Side-chain choices in a minibinder for a Paenibacillus terrae spore germination protein

This site on a spore germination protein from Paenibacillus terrae posed a problem of mixed chemistry: nonpolar side chains lay among charged groups and exposed loop backbone, so a partner had to cover the former without stranding the latter. The starting binder was a helical miniprotein of 85 residues. All structures and binding effects were computed, not measured.

Target sequence: MSTSIEVNEASLRKEFDHCSDIVFRSFRLRDQTLLLLVYFDGMTRLQSVEDNILTPLLFSGLPQGIDRIQSLGEMFGREWLPLTDVKKDKSLKDLVHHILQGSLGILVEGEASALSVQ

Starting binder: QNPFGLPASEEPIYEKLVGSGNMNAIEKALDYAEKGELSEDEALKIVEAFIKRLKNNYGVSDAVAKKVRDYFSRKVKEYADALAQ

Predicted structure:
Amino acid sequence: MSTSIEVNEASLRKEFDHCSDIVFRSFRLRDQTLLLLVYFDGMTRLQSVEDNILTPLLFSGLPQGIDRIQSLGEMFGREWLPLTDVKKDKSLKDLVHHILQGSLGILVEGEASALSVQ
Amino acid sequence: QNPFGLPASEEPIYEKLVGSGNMNAIEKALDYAEKGELSEDEALKIVEAFIKRLKNNYGVSDAVAKKVRDYFSRKVKEYADALAQ
């Protein structure tokens, strides 16, 4: 998959064309890093994507290190959402399949992999 | 047409789902399963996720959910069986 959210989003929007309950939500962290959340509305067990995903990211920022997607997954699985299943997606195909299974997809600008939560 | 066998009183639920495009995700999953690009286990998980969306977003009863689940689960198994031959 691309390191560009814009490129990946275009591909995801084409794949999910005519799926009316898919949500694409982007925002920027304090350091201006662009993130994209992709999920089907009504699928997550989380009370609110805002409370459980956005707020921790806005408060804590991205983890430091060589593999930021792997580190972010570990933070979600161990520190923020310890009862969730977290997977690293190396391809858009894997990400699409996980989103279809009800996972929340997370993309980070500049990263060629994504994170699937739950 | 009503592939789920829903009674006439529940036809509006089916028409709403089809007309709004909410069936596209499950239809994509079935296409992947038919082509062998999605395992039987993965496809059945997607069916369960779709049922959850029907209940959460459209208020589908357990009886309707069961009929929809039975239909898509049967299709997934038919595709898996065909690919095994």
């Amino acid at each position: 998959m691309s390191t560009s959210i814009e490129v990946n989003e275009a591909s995801l929007r084409k794949e999910f064309d005519h799926c009316s309950d898919i949500v694409f939500r982007s925002f920027r962290l304090r350091d201006q890093t662009l993130l994209l959340l992709v999920y089907f509305d009504g699928m997550t067990r989380l009370q609110s994507v805002e409370d459980n995903i956005l707020t921790p990211l806005l408060f804590s920022g991205l983890p430091q290190g060589i593999d930021r997607i792997q580190s972010l997954g570990e933070m979600f699985g161990r520190e923020w959402l310890p009862l969730t299943d977290v997977k690293k997606d190396k391809s858009l195909k894997d990400l699409v399949h996980h989103i279809l299974q009800g996972s929340l997809g997370i993309l980070v600008e500049g990263e060629a992999s994504a994170l699937s939560v739950q | 047409q009503n592939p789920f066998g829903l009674p006439a009183s529940e036809e509006p639920i089916y028409e709403k789902l089809v007309g709004s495009g909410n069936m596209n995700a499950i239809e994509k999953a079935l296409d992947y399963a038919e082509k062998g690009e999605l395992s039987e286990d993965e496809a059945l998980k997607i069916v369960e996720a779709f049922i959850k969306r029907l209940k959460n977003n459209y208020g589908v009863s357990d009886a309707v959910a069961k009929k929809v689940r039975d239909y898509f689960s049967r299709k997934v198994k038919e595709y898996a069986d065909a690919l095994a031959q």

Residues below belong to the binder unless assigned to the target. Each round modified the incumbent, the best design up to that point.

Round 1 tried Glu37→Tyr + Ile46→Met + Lys52→Ala. Glu37 had grazed target Lys93 and His97, Ile46 had rested on target Leu100 and Gln101, and Lys52 had hydrogen-bonded to the backbone of target Met43. The calculation strongly disfavored the combination. No reliable pose emerged, leaving the cause unresolved.

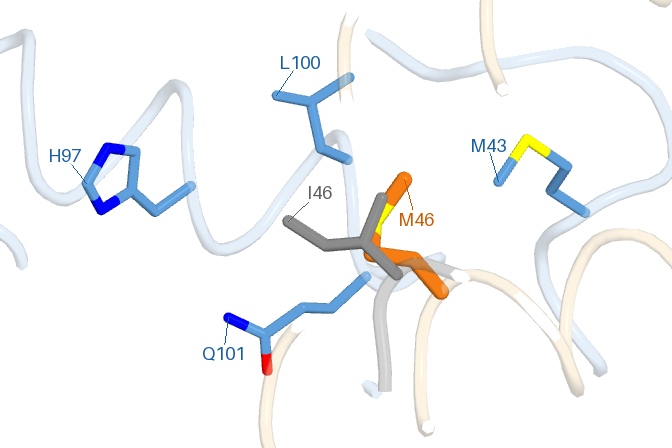
Ile46→Met is shown with the old side chain gray, the new one orange, and target Met43, His97, Leu100 and Gln101 blue. Dashes in these pictures mark polar contacts in a single prediction; the description keeps to bonds found in a majority of the models.

Round 2, Asn22→Met + Ile46→Arg, replaced a hydrogen-bond partner of target Ser20 and the same isoleucine. Predicted binding weakened greatly, and the binder could not be confidently placed. Either a lost bond or a charge beside target Leu100 could have been responsible.

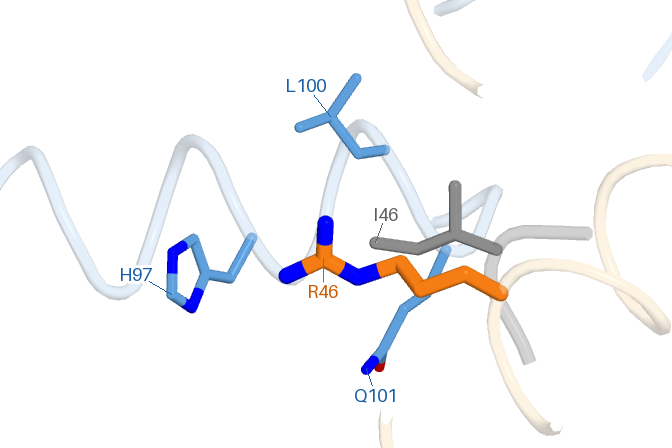
Ile46→Arg is shown beside target His97, Leu100 and Gln101.

Round 3 combined Ser20→Asn + Lys45→Glu + Ile46→Phe. The backbone of binder Ser20 had bonded to target Ser20, while Lys45 lay with Ile46 against target Gln101. The variant came out far behind in the prediction. Its placement was uncertain, so crowding by phenylalanine was only a possibility.

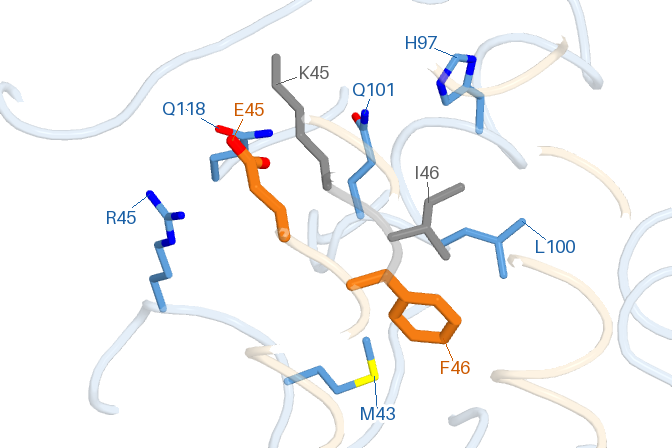
Ile46→Phe and Lys45→Glu appear with target Met43, His97, Leu100 and Gln101.

Round 4 made one change in the second helix, Asn24→Val, where asparagine had touched target His18 and hydrogen-bonded to its backbone. This was predicted to strengthen binding and became the incumbent. Valine lay against both His18 and Cys19 of the target, suggesting that nonpolar cover was worth more here than the hydrogen bond.

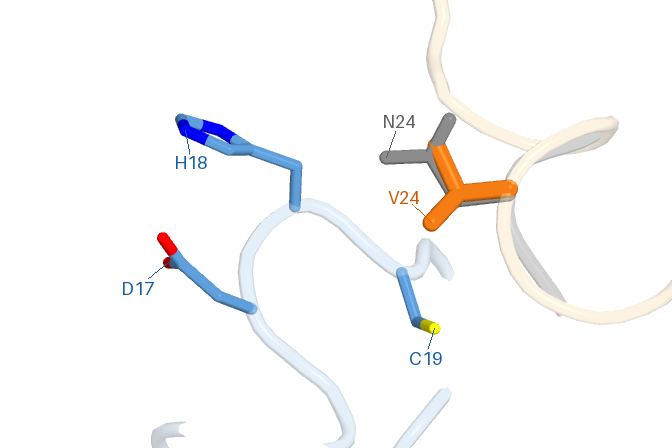
Asn24→Val faces target Asp17, His18 and Cys19.

Round 5 tested Ala25→Trp, where a methyl group had met target Phe40. By the model, the variant was much less likely to bind. Tryptophan reached target Phe40 and Leu100, but Asn56 lost its hydrogen bond to target Gly42, and Asn57 and Tyr58 lost theirs to target Asp21. The large ring probably wedged the third helix away.

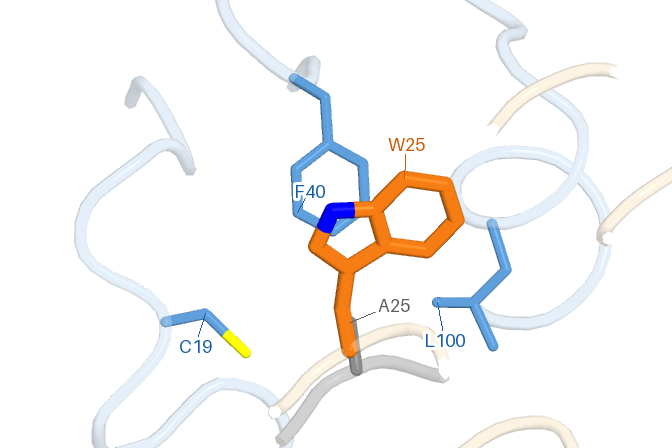
Ala25→Trp is drawn with target Cys19, Phe40 and Leu100.

Round 6 introduced Tyr32→Phe + Leu38→Phe + Arg53→Phe. Tyr32 had hydrogen-bonded to target Glu15 while covering target His97 and Leu100; Leu38 had touched target His97, and Arg53 target Phe40. The set was predicted to destabilize the complex severely and gave no dependable pose. Removing the tyrosine hydroxyl and the arginine charge may both have contributed.

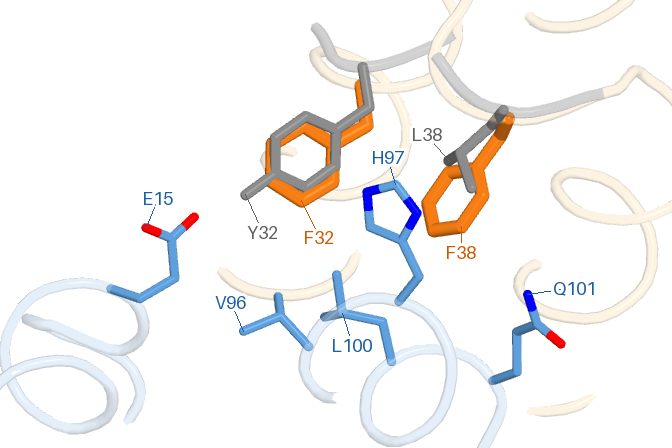
Tyr32→Phe and Leu38→Phe appear near target Glu15, His97 and Leu100.

Round 7 was Pro12→Ala + Tyr32→Lys + Glu37→Asp. Pro12 had no lasting target contact, Tyr32 had spanned target Glu15, His97 and Leu100, and Glu37 had formed a salt bridge with target Lys93. The calculation disfavored this variant. Lys32 touched only target Lys93, Asp37 held no steady contact, and Val24 and Ala25 lost their packing, which suggested a loosened second helix.

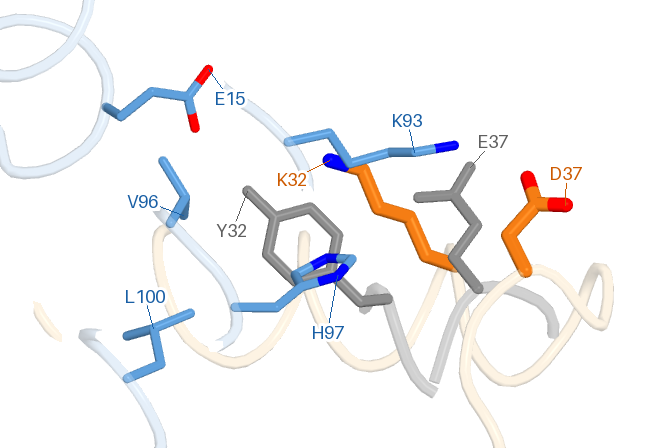
Tyr32→Lys and Glu37→Asp are shown with target Glu15, Lys93, His97 and Leu100.

Round 8, Glu37→Tyr + Asn57→Tyr, replaced that salt-bridging glutamate and an asparagine bonded to target Asp21 and the backbone of target Asp41. Modelled binding was far weaker, with no trustworthy pose. A ring may have been unable to reproduce the small amide's paired bonds.

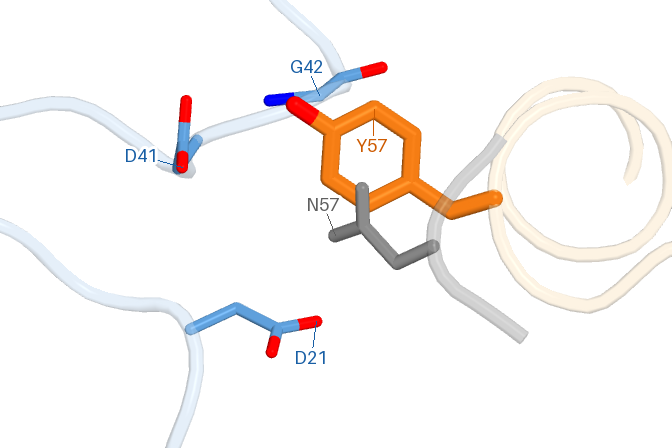
Asn57→Tyr is drawn beside target Asp21, Asp41 and Gly42.

Round 9 changed only the loop partner of target Lys93, with Glu37→Phe. It fell far behind the incumbent in the prediction. Phenylalanine merely brushed target Lys93 and His97, Tyr32 left target Leu100, and Tyr58 lost its bond to target Asp21. The ring apparently found little to cover and disturbed the wider fit.

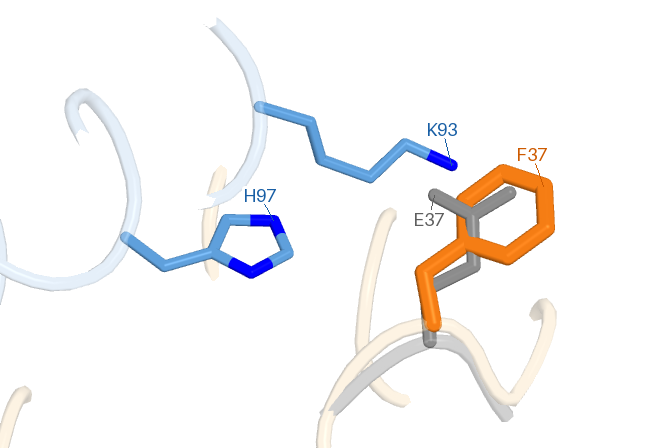
Glu37→Phe appears with target Lys93 and His97.

Round 10 paired Ala29→Leu + Ile46→Met. Ala29 had skimmed target Leu100, and Ile46 had rested on target Leu100 and Gln101. The pair was heavily disfavored by the calculation. Methionine added target His97, but Leu29 found no steady partner, and Val24, Ala25 and Tyr32 each lost a contact. The added bulk may have lifted the second helix.

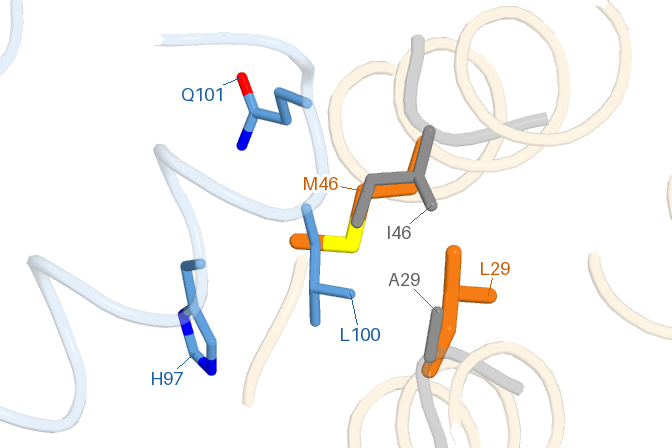
Ile46→Met and Ala29→Leu are shown near target His97, Leu100 and Gln101.

Round 11 paired Ala33→Leu + Ile46→Ala, altering a residue without steady target contact and that same third-helix isoleucine. The pair was predicted to stabilize the complex and was carried forward. Leu33 made no lasting target contact and Ala46 only faint ones, yet Glu42 and Lys45 now met target Gln101, and Lys28 met target Cys19. A smaller residue 46 plausibly allowed closer seating, though Leu33 might have helped within the binder's fold.

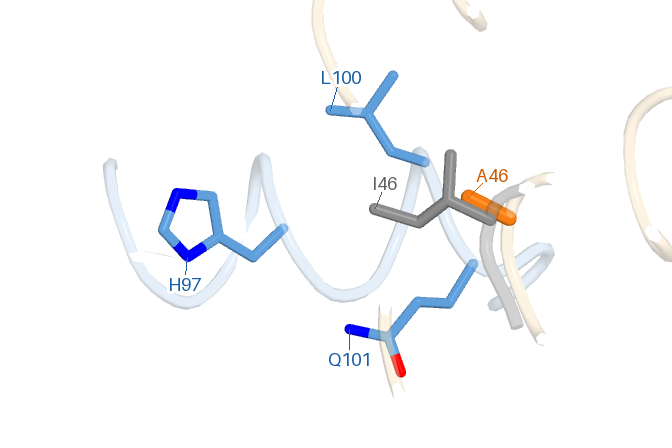
Ile46→Ala faces target His97, Leu100 and Gln101.

Round 12 tried Lys28→Leu + Tyr32→Ile + Arg53→Asn. Lys28 and Tyr32 had both hydrogen-bonded to target Glu15, and Arg53 had lain across target Phe40 and Met43. Predicted binding weakened sharply. Leu28 reached target Phe16 and Leu100, Ile32 kept only target His97, Asn53 touched target Gly42, and Asn57 lost its bond to target Asp21. New contacts seemingly could not repay the lost ones.

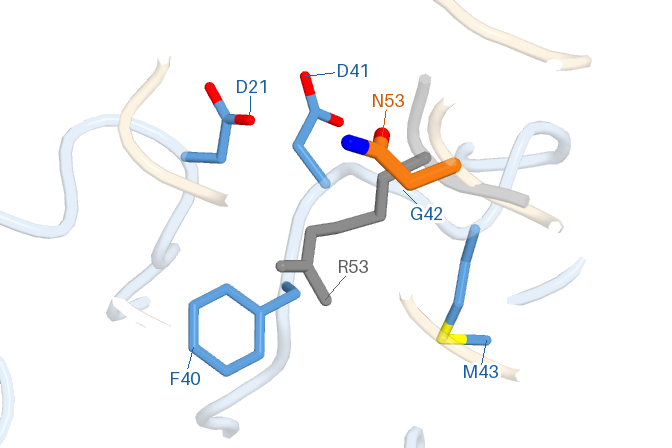
Arg53→Asn is drawn with target Asp21, Phe40, Gly42 and Met43.

Round 13 made Tyr32→Lys + Ala46→Ser + Lys52→Phe. Tyr32 had held target Glu15, His97 and Leu100, Ala46 had grazed target Leu100 and Gln101, and Lys52 had touched target Met43 and Thr44. The model judged binding much less likely and settled on no clear pose. Losing Tyr32 was again a suspect, though not isolated.

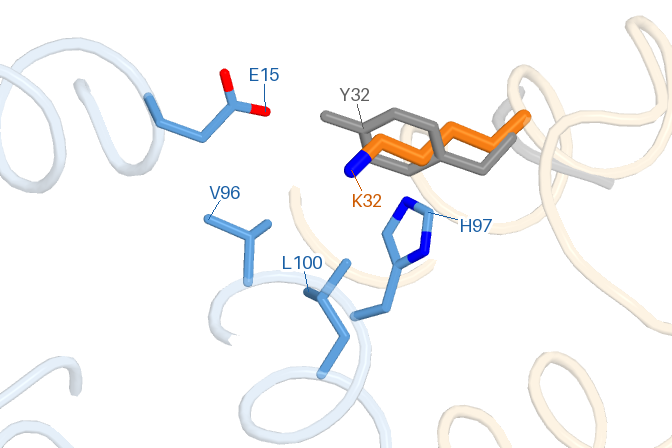
Tyr32→Lys is overlaid on the earlier pose near target Glu15, His97 and Leu100.

Round 14 tested Val24→Lys + Lys45→Tyr + Ala46→Ile. Val24 had covered target His18 and Cys19, while Lys45 and, faintly, Ala46 had met target Gln101. The prediction put this variant far behind. Tyr45 and Ile46 both contacted target Gln101, but Lys24 found no steady partner and Asn22 lost its bond to target Ser20. Undoing two retained changes probably mattered.

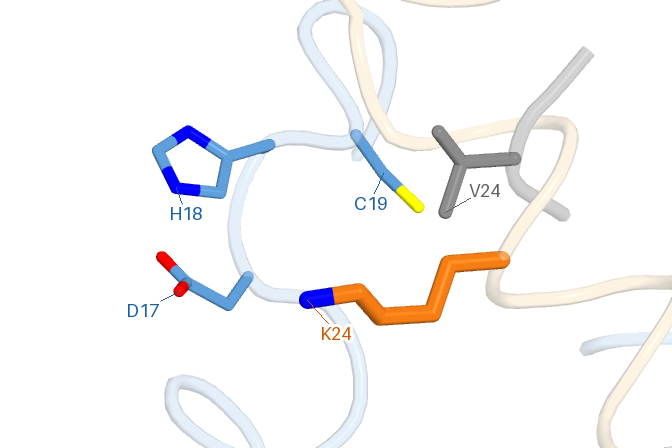
Val24→Lys appears beside target Asp17, His18 and Cys19.

Round 15, Glu37→Ala + Leu38→Met + Glu42→Ala, altered the partners of target Lys93, His97 and Gln101, respectively. Predicted binding was essentially unchanged, and the incumbent stayed. Met38 and Ala42 preserved their predecessors' packing, while Ala37 gave up the salt bridge. That bridge thus seemed dispensable, pointing to the ring as the problem in round 9.

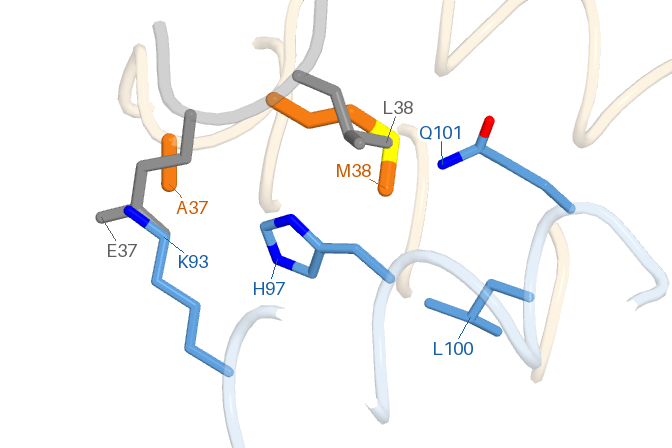
Leu38→Met and Glu37→Ala are shown with target Lys93, His97, Leu100 and Gln101.

Round 16 introduced Leu17→Ile + Ala25→Glu + Lys52→Glu. Leu17 had no lasting target contact, Ala25 had met target Phe40, and Lys52 had lain on target Met43 and Thr44. The calculation favored the set, which became the incumbent. Ile17 stayed off the interface, Glu25 kept target Phe40, Glu52 hydrogen-bonded to target Thr44, and Arg53 gained packing against target Asp21. The new contacts may explain the gain, but no single change could be credited.

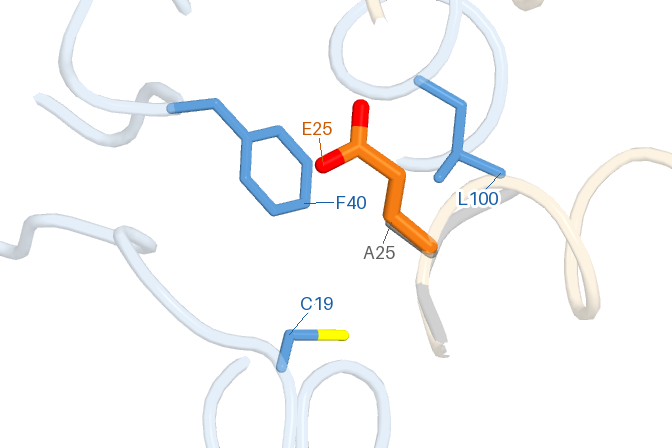
Ala25→Glu is drawn near target Cys19, Phe40 and Leu100.

Round 17, Lys28→Asp + Arg53→Tyr, replaced residues salt-bridged to target Glu15 and Asp21, respectively. It was predicted to destabilize the complex greatly, and no reliable pose remained. Removing two positive charges opposite acidic residues, while adding a negative one, was the likely cause.

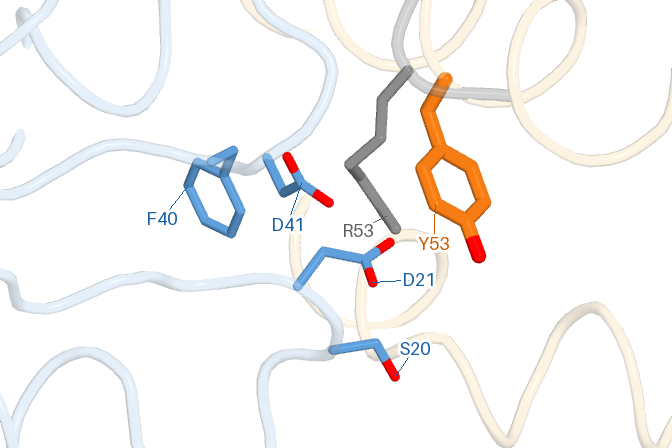
Arg53→Tyr is overlaid on the earlier pose beside target Ser20, Asp21, Phe40 and Asp41.

Round 18 combined Glu42→His + Ala46→Val + Arg53→Phe. Glu42 had touched target Gln101, Ala46 had skimmed target Leu100 and Gln101, and Arg53 had engaged target Asp21 and Phe40. Binding was far less likely by the model, which could not place the binder securely. Phenylalanine's inability to form a salt bridge offered one explanation.

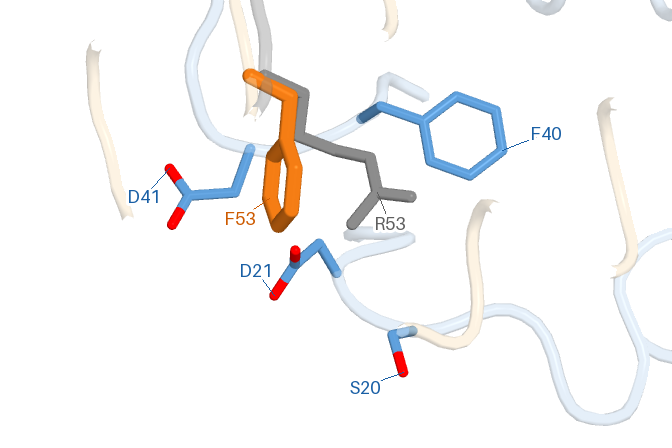
Arg53→Phe is superimposed on the earlier pose with target Ser20, Asp21, Phe40 and Asp41.

Round 19 tried Ser20→Thr + Glu25→Phe + Lys45→Phe, at the partners of target Ser20, Phe40 and Gln101, respectively. It came out behind in the prediction. Phe25 added target Leu100 and Phe45 kept target Gln101, but Thr20 and Asn22 no longer bonded to target Ser20. As in round 5, extra aromatic contact seemed to cost hydrogen bonds.

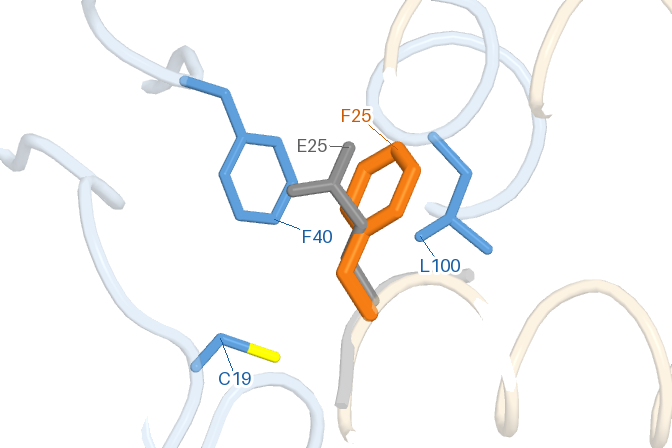
Glu25→Phe appears with target Cys19, Phe40 and Leu100.

The best design was the round 16 incumbent, carrying Leu17→Ile + Asn24→Val + Ala25→Glu + Ala33→Leu + Ile46→Ala + Lys52→Glu. It came out far ahead of the start in the prediction, with a confidently modelled interface.

Final binder: QNPFGLPASEEPIYEKIVGSGNMVEIEKALDYLEKGELSEDEALKAVEAFIERLKNNYGVSDAVAKKVRDYFSRKVKEYADALAQ

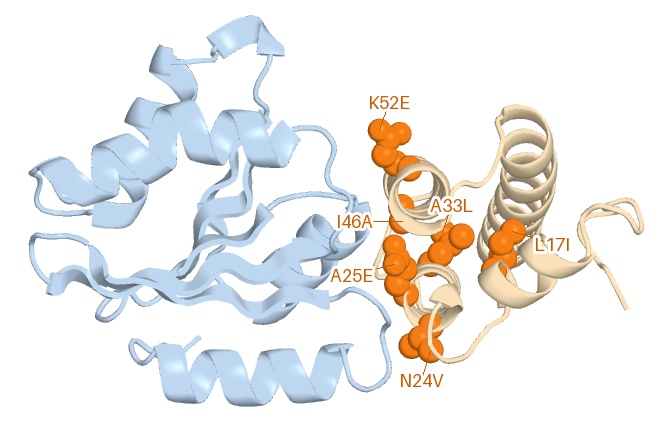
The final complex shows the target in pale blue, the binder in pale orange, and side chains differing from the start as orange spheres.

The predictions favored a binder that combined compact packing with polar contacts to the target's loops. Binder residues 20 to 22 hydrogen-bonded to target Ser20, Asn56 and Asn57 to the backbone of target Gly42 and Asp41, and Asn57 and Tyr58 to target Asp21. Long positive side chains at 28 and 53 paired with target Glu15 and Asp21 while covering target Cys19 and Phe40. Tyr32 likewise served twice, offering its hydroxyl to target Glu15 and its ring to target His97 and Leu100.

The calculation also favored a compact nonpolar residue at 24 and, within combined changes, alanine at 46 and glutamate at 25 and 52. It disfavored aromatic rings at 25 and 37, along with every combination that put a residue larger than alanine into position 46 or replaced Lys28, Tyr32, Arg53 or Asn57. Only the lessons at 24, 25 and 37 had support from single changes, so the others remained more tentative.